# Nanobody edits against an Avibacterium avium tetratricopeptide repeat protein

The target is a tetratricopeptide repeat protein from Avibacterium avium.

Target sequence: MKFTKTLFATVLFSFSVLGATQVVYAYTAEQEKQFQQALEAAYNDDFDTAFKLFQSLEKQGVSEAEYNLGLMYQNGFGTKQDYAEAEKWFRKAAEQEVPDAQYNLGVMYLEGRGVKQDYFEAEKWFRKAAEVGEANAQNNLGLMYLEGRGVAQNSVEAEKWLRKAAEQGEAGAQFLLGDMYLEGQGVAQNDSEAVKWFGKAAEQEVP

Starting nanobody, numbered sequentially rather than by an antibody scheme: EVQLVESGGGVVQPGGSLRLSCVASRIDVSDNFMAWYRQTPGNQRDWLATIIPDGSTFYADSVKGRFTVSRDNAKNTVYLQMNSLRPEDTALYYCRDIRGNYWGQGTLVTVSS

The two are predicted to dock like this:
Amino acid sequence: MKFTKTLFATVLFSFSVLGATQVVYAYTAEQEKQFQQALEAAYNDDFDTAFKLFQSLEKQGVSEAEYNLGLMYQNGFGTKQDYAEAEKWFRKAAEQEVPDAQYNLGVMYLEGRGVKQDYFEAEKWFRKAAEVGEANAQNNLGLMYLEGRGVAQNSVEAEKWLRKAAEQGEAGAQFLLGDMYLEGQGVAQNDSEAVKWFGKAAEQEVP
Amino acid sequence: EVQLVESGGGVVQPGGSLRLSCVASRIDVSDNFMAWYRQTPGNQRDWLATIIPDGSTFYADSVKGRFTVSRDNAKNTVYLQMNSLRPEDTALYYCRDIRGNYWGQGTLVTVSS
Repeated sequence: MKFTKTLFATVLFSFSVLGATQVVYAYTAEQEKQFQQALEAAYNDDFDTAFKLFQSLEKQGVSEAEYNLGLMYQNGFGTKQDYAEAEKWFRKAAEQEVPDAQYNLGVMYLEGRGVKQDYFEAEKWFRKAAEVGEANAQNNLGLMYLEGRGVAQNSVEAEKWLRKAAEQGEAGAQFLLGDMYLEGQGVAQNDSEAVKWFGKAAEQEVP
Repeated sequence: EVQLVESGGGVVQPGGSLRLSCVASRIDVSDNFMAWYRQTPGNQRDWLATIIPDGSTFYADSVKGRFTVSRDNAKNTVYLQMNSLRPEDTALYYCRDIRGNYWGQGTLVTVSS
């Protein structure tokens, strides 16, 4: 029996994982339709409709809807901006292995928004997302090594994680890796490599 | 602590223009890789443009020719001039210090009739 591969691909398009976790929470055709309706409502500035649809999906156990509720509270889309509510929803999704939520929860600990700043918690959540290929978390973990936040400073570890993110097209990591080549930090100094990485950031069609 | 404060968002018709500002404190915008990103519901923050210390600028293909990043070092401010705006440019726009990994709060841009 063929289940709805197209449905999963559509839902997972807004879920930027290297395909490793694409079916952990299988969605029905109606759930995917409702999720796409929520995204379209938000795109058209109908944030009230988007919020209600994501709430309905969350009650149905759609973990990506919890992540989207977190984003809406964080940014004040269809609700008053509320970092404490954002943290609650990101944590719920992060504990269900949604890498984007793990990344965002890590950011909240890094910045002390909605939670008390805690670099060790930030590193923990970034590492979980980074190990499954979430590029923003790889970039943040690399930065934590570069600056010695929550981990001992280590330019070699920084280069490793930043390269993984840069190879996935994460523009911040591409600029950071280029800067590391300019300065000879964690890599041998090399102006040609630096220019190459800066150029890659400019060449990208960001989805 | 480092602060990045975006402003200049608002509602504009398709084809219109807006200029966003990002005022920095406790870092010098001239010494850092300063960038603009945007985010829509259900998506991660997408990179748009960067200005680096030597003044070079870099753009994502989706905004090249329409958006211009610049800075005023005396005001410690980074700008994003957005022209020929389209409905798909509707997003929350963030300023970032890439190396310091500092983000602003975001400023909302809505492009609709």

All structures, and all gains, losses and ties in binding, are computed rather than measured.

## 1. Candidate F58L, I98L

The prediction for F58L with I98L rates the effect on binding as strongly unfavorable. In the starting design, which serves as the reference, binder F58 rests against target F175, F198 and A202, and binder I98 against target G172, F175 and L176. The candidate has no reliable pose, and neither edit can be blamed individually.

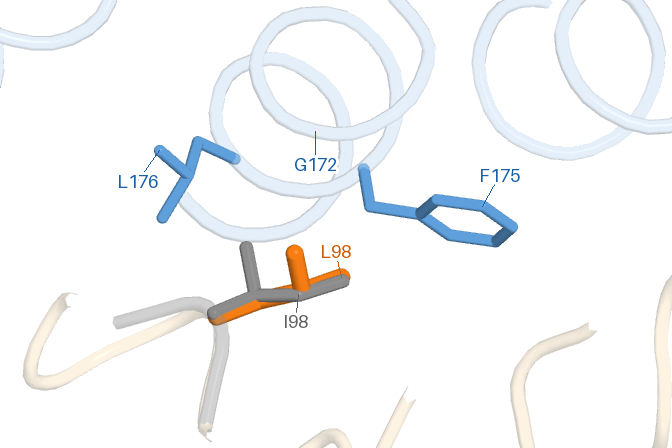
I98L overlaid on the earlier pose, with the old side chain gray, the new one orange and target G172, F175 and L176 blue. Only one of the repeated predictions is pictured each time, with dashes for its possible hydrogen bonds; a bond that most other predictions lack is treated as absent in the text.

## 2. Candidate G100N, N101S

G100N with N101S appears to improve predicted binding. In CDR3, position 100 gives up a backbone hydrogen bond to target R149, while position 101 stays against target L143 and moves its hydrogen bond from target N140 to E147. Binder R96 now bonds to N140, and binder Y37 to the target G172 backbone. The smaller serine may make room for this network. Both edits enter the reference.

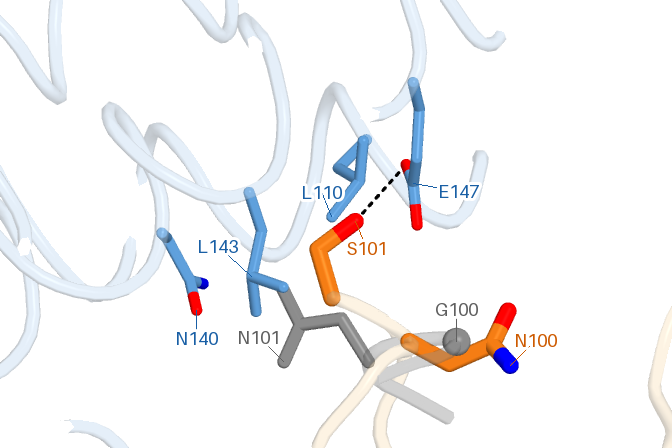
N101S and G100N beside target L110, N140, L143 and E147.

## 3. Candidate R99M, N100G, S101N

The expected effect of R99M, N100G and S101N on affinity is highly detrimental. Methionine preserves packing with target L176 but loses arginine's salt bridge to target D179 and hydrogen bond to Q185. The other edits reverse candidate 2, and binder Y37, R96 and W103 lose hydrogen bonds, so the missing charge may be only part of the cause.

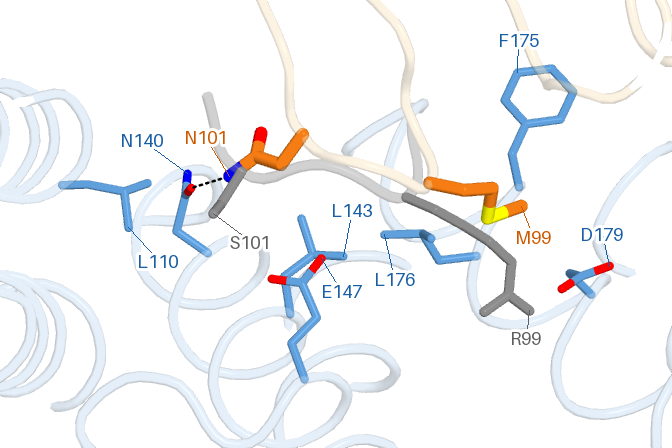
R99M and S101N near target N140, L143, E147, L176 and D179.

## 4. Candidate S101N

The S101N candidate's affinity is estimated to be far lower than that of the reference. Asparagine bonds to target N140 instead of E147, and the hydrogen bonds from binder R96 and Y37 disappear. This isolated reversal shows that serine matters in this background, possibly because asparagine competes with R96 for N140.

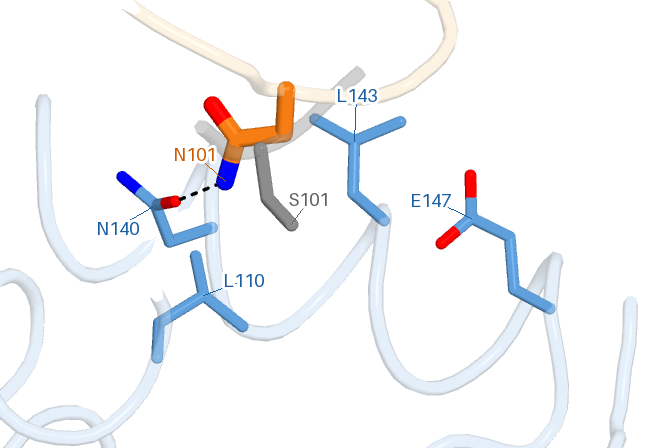
S101N with target L110, N140, L143 and E147.

## 5. Candidate I98F

Relative to the reference, I98F is predicted to make the nanobody a much poorer binder. Phenylalanine keeps contact with target F175 and exchanges L176 for G172, while binder Y37, S101 and W103 lose hydrogen bonds. The rigid ring may be too bulky to let the surrounding interface settle.

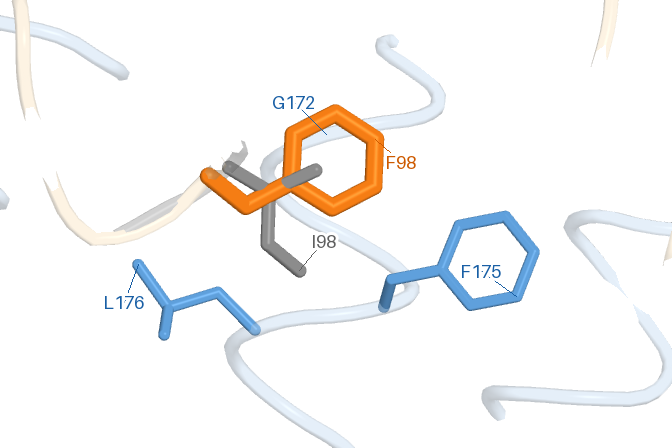
I98F beside target G172, F175 and L176.

## 6. Candidate T50I, R99V, Y102R

Set against the reference, the T50I, R99V, Y102R candidate is computed to bind far more weakly. In the reference, binder T50 touches target F175, binder R99 pairs with target D179, and binder Y102 hydrogen-bonds to target Y119 and R149. Valine cannot form a salt bridge, and the new arginine might repel R149, but no dependable pose supports either explanation.

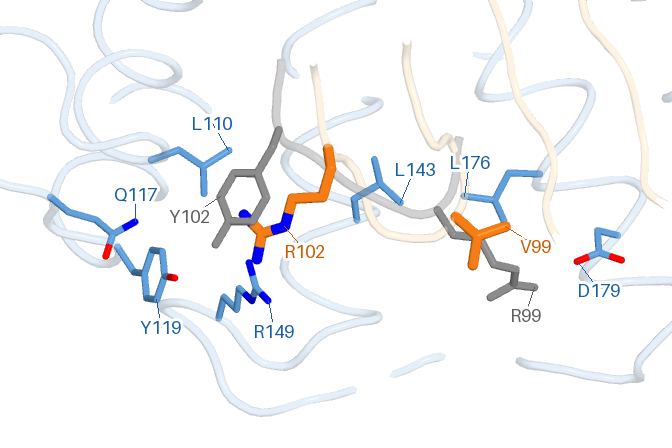
R99V and Y102R overlaid on the earlier pose, near target Y119, R149, L176 and D179.

## 7. Candidate Y59I, R99D

For Y59I with R99D, the predicted effect on binding is very unfavorable. Binder Y59 only grazes target A202 in the reference, whereas R99 forms the salt bridge to target D179. Placing one aspartate near another is the likelier problem, although the edits are not separated and the new pose is uncertain.

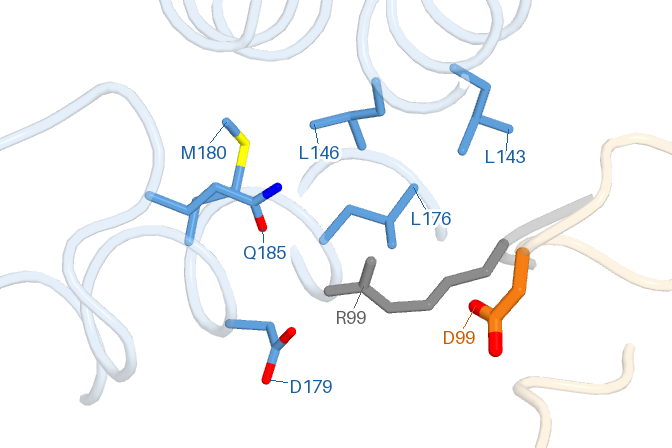
R99D near target L146, L176, D179 and Q185.

## 8. Candidate R96T

R96T appears to impair modelled binding severely. Threonine is probably too short to replace arginine's hydrogen bond to target N140, and the candidate cannot be placed with confidence. As a lone edit, it marks R96 as important despite that residue's modest contact.

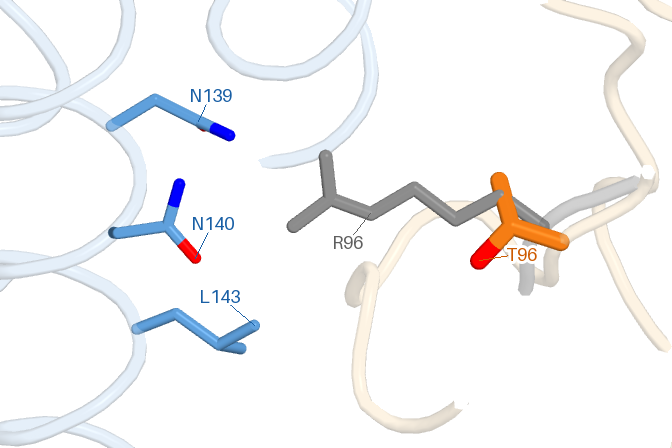
R96T with target N139, N140 and L143.

## 9. Candidate F33Y, R96L, Y102I

The computed effect of F33Y, R96L and Y102I on affinity is strongly detrimental. Binder F33 lies against target F175, D179 and F198 in the reference, and tyrosine adds a hydroxyl there. The other edits remove groups that hydrogen-bond to target N140, Y119 and R149. No trustworthy pose emerges, and candidate 8 suggests that losing R96 could suffice.

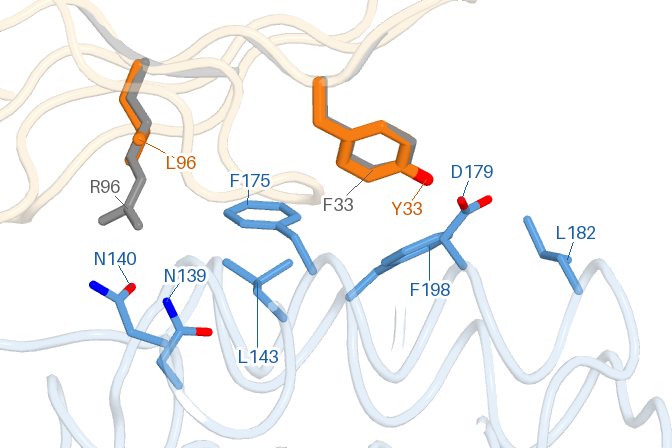
F33Y and R96L overlaid on the earlier pose, near target N140, F175, D179 and F198.

## 10. Candidate Y102F

With Y102F, affinity is estimated to be higher than that of the reference. Removing the hydroxyl costs the hydrogen bonds to target Y119 and R149, but the ring stays against target E111 and R149 and now packs with Y119. The site seems to reward the aromatic surface more than those bonds. Y102F is carried forward.

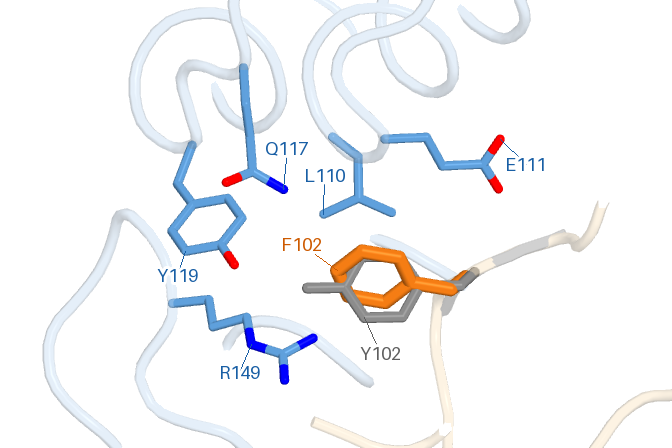
Y102F among target L110, E111, Q117, Y119 and R149.

## 11. Candidate D54N

Compared with the reference, D54N yields a roughly equivalent binder in the prediction. Neither side chain at this CDR2 position holds a lasting contact with the target, which fits the indifference to charge. Binder E1 gains a hydrogen bond to target Y119 without evident benefit, and the edit is not kept.

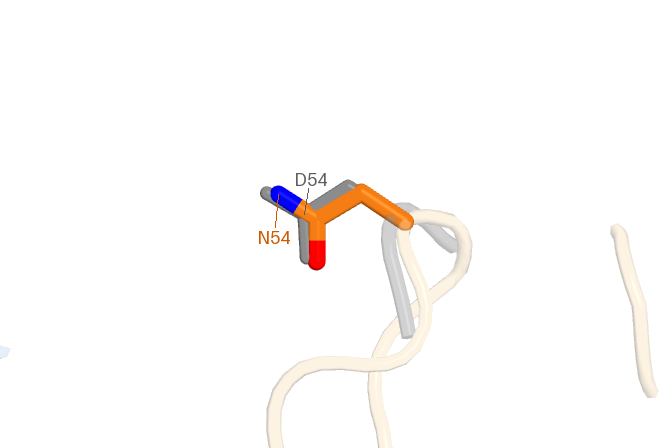
D54N, with no target residue near enough to draw.

## 12. Candidate S101D

Against the reference, the S101D candidate is expected to bind much more weakly. Serine sits against target L143 and hydrogen-bonds to target E147. Aspartate would bring a negative charge beside that glutamate, a plausible source of repulsion, though the candidate's pose is unresolved.

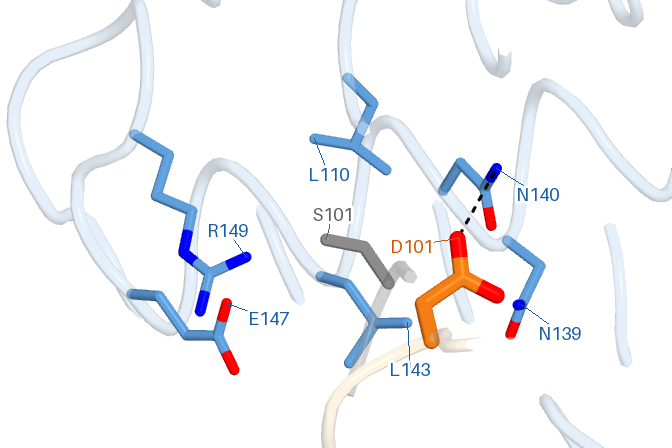
S101D near target N140, L143, E147 and R149.

## 13. Candidate F33Q, R96S, S101Q

The prediction for F33Q, R96S and S101Q rates their joint effect on binding as highly unfavorable. The edits remove a ring from beside target F175, shorten the side chain that reaches target N140, and enlarge the one next to target L143 and E147. Any of these could contribute, and no reliable pose distinguishes them.

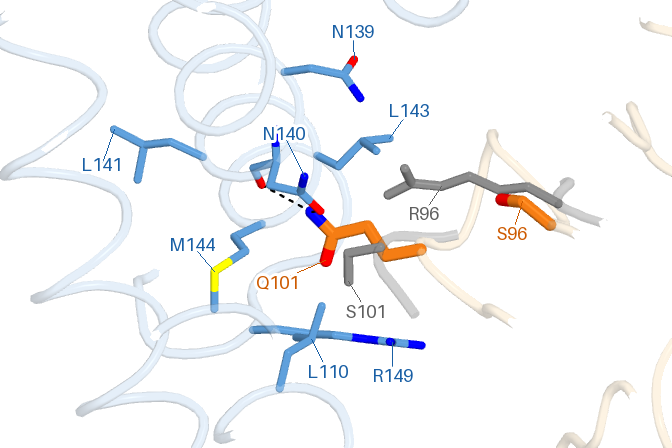
S101Q and R96S near target N139, N140, L143 and R149.

## 14. Candidate Y59W, I98M

Y59W with I98M appears to impair predicted binding. Tryptophan only brushes target A202 and E203, remaining peripheral like the tyrosine. Methionine keeps target F175 but shifts from L176 toward A171 and G172, and the hydrogen bonds from binder Y37 to target G172 and binder R99 to target Q185 are lost. The longer side chain at 98 may disturb its neighbors, though its effect is not isolated.

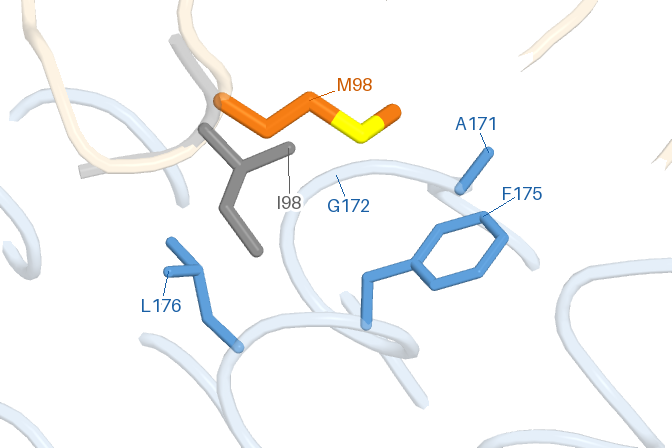
I98M beside target A171, G172, F175 and L176.

## 15. Candidate T50Y, R99L, S101R

The modelled effect of T50Y, R99L and S101R on affinity is severely detrimental. Leucine cannot sustain the salt bridge to target D179, while large side chains replace small ones beside target F175 and L143. Lost charge pairing and crowding are both plausible, but the pose is too uncertain to tell.

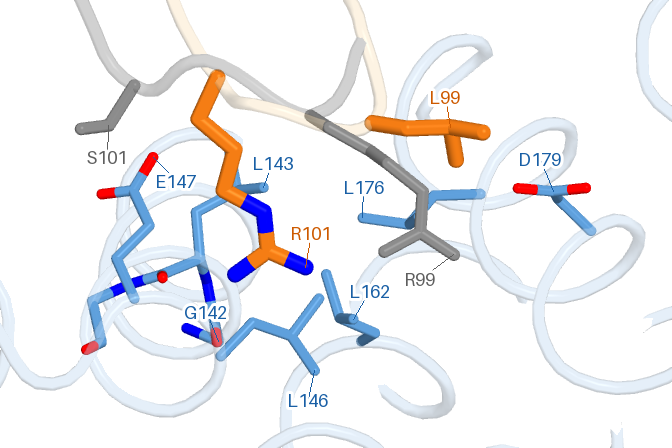
R99L and S101R overlaid on the earlier pose, near target L143, E147, L176 and D179.

## 16. Candidate R99K, F102L

The affinity of the R99K, F102L candidate is estimated to fall far below that of the reference. Lysine retains packing with target L176 and the D179 salt bridge, but not the bond to target Q185. Leucine loses the ring's contacts with target E111, Y119 and R149, and binder R96, S101 and W103 lose hydrogen bonds. Conserving charge and hydrophobicity is not enough for this pair.

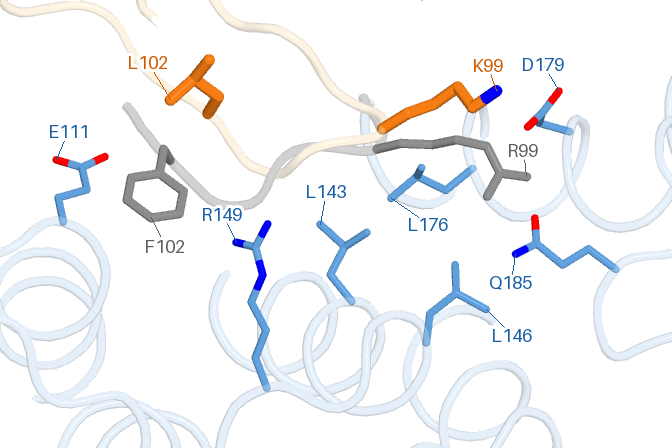
R99K and F102L with target E111, R149, L176, D179 and Q185.

## 17. Candidate F33S, I98Q

Relative to the reference, F33S with I98Q is predicted to give a far poorer binder. Both original side chains lie against target F175. With polar replacements, the nanobody adopts another pose, where S33 hydrogen-bonds to target E32 and Q98 to target Q36. This suggests that nonpolar contact around F175 anchors the original placement.

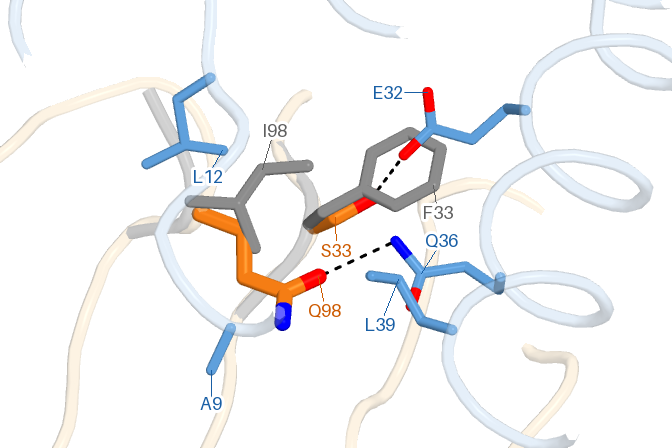
I98Q and F33S, with the old binder overlaid on the new pose, near target E32, Q36 and L39.

## 18. Candidate N32R, F33M, I98L

Set against the reference, the N32R, F33M, I98L candidate is computed to bind more tightly. Position 32 has no stable target contact before or after. Binder M33 keeps target F175 and D179 and exchanges F198 for L176, while binder L98 keeps F175 and exchanges L176 for G172. The two may repack this patch in complementary ways, but no edit can be credited alone. All three are kept.

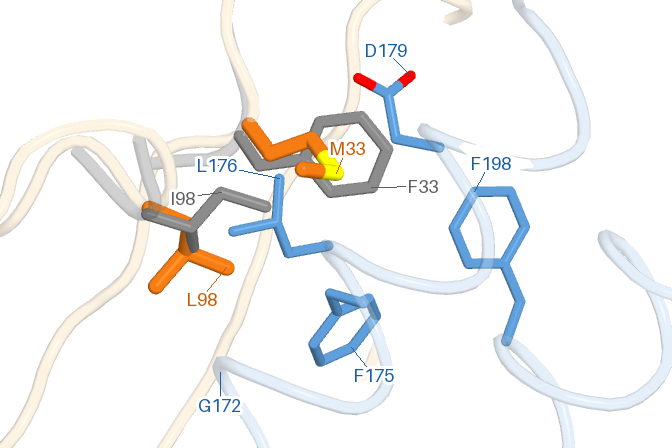
F33M and I98L with target G172, F175, L176, D179 and F198.

## The final design and what the target favors

Candidate 18 is the best design overall and is predicted to bind far better than the start. It carries N32R, F33M, I98L, G100N, N101S and Y102F.

Final sequence: EVQLVESGGGVVQPGGSLRLSCVASRIDVSDRMMAWYRQTPGNQRDWLATIIPDGSTFYADSVKGRFTVSRDNAKNTVYLQMNSLRPEDTALYYCRDLRNSFWGQGTLVTVSS

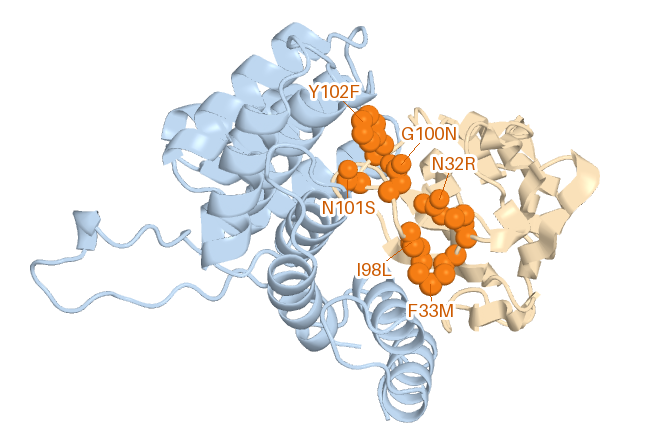
The final complex, with the target pale blue, the binder pale orange and side chains that differ from the start as orange spheres.

The predictions favor a nonpolar cluster around target F175: methionine or phenylalanine at binder position 33 and leucine or isoleucine at 98, supported by binder W47, T50 and F58. Context matters, since I98L fares well with N32R and F33M but badly with F58L in the starting background.

In CDR3, they favor arginine at 96 to reach target N140, a small, neutral serine at 101 beside target L143 and E147, and phenylalanine at 102 against target E111, Y119 and R149. Arginine at 99 also seems preferred and pairs with target D179 and E183 in the final design, although it is never edited alone. Framework hydrogen bonds from binder Y37 to target G172 and from binder W103 to target Y103 accompany the better designs.

The predictions argue against an aromatic ring at binder position 98, polar residues at both 33 and 98, asparagine or aspartate at 101, and shortening R96. On the less direct evidence of combined edits, they also discourage replacing R99 or removing the ring at 102.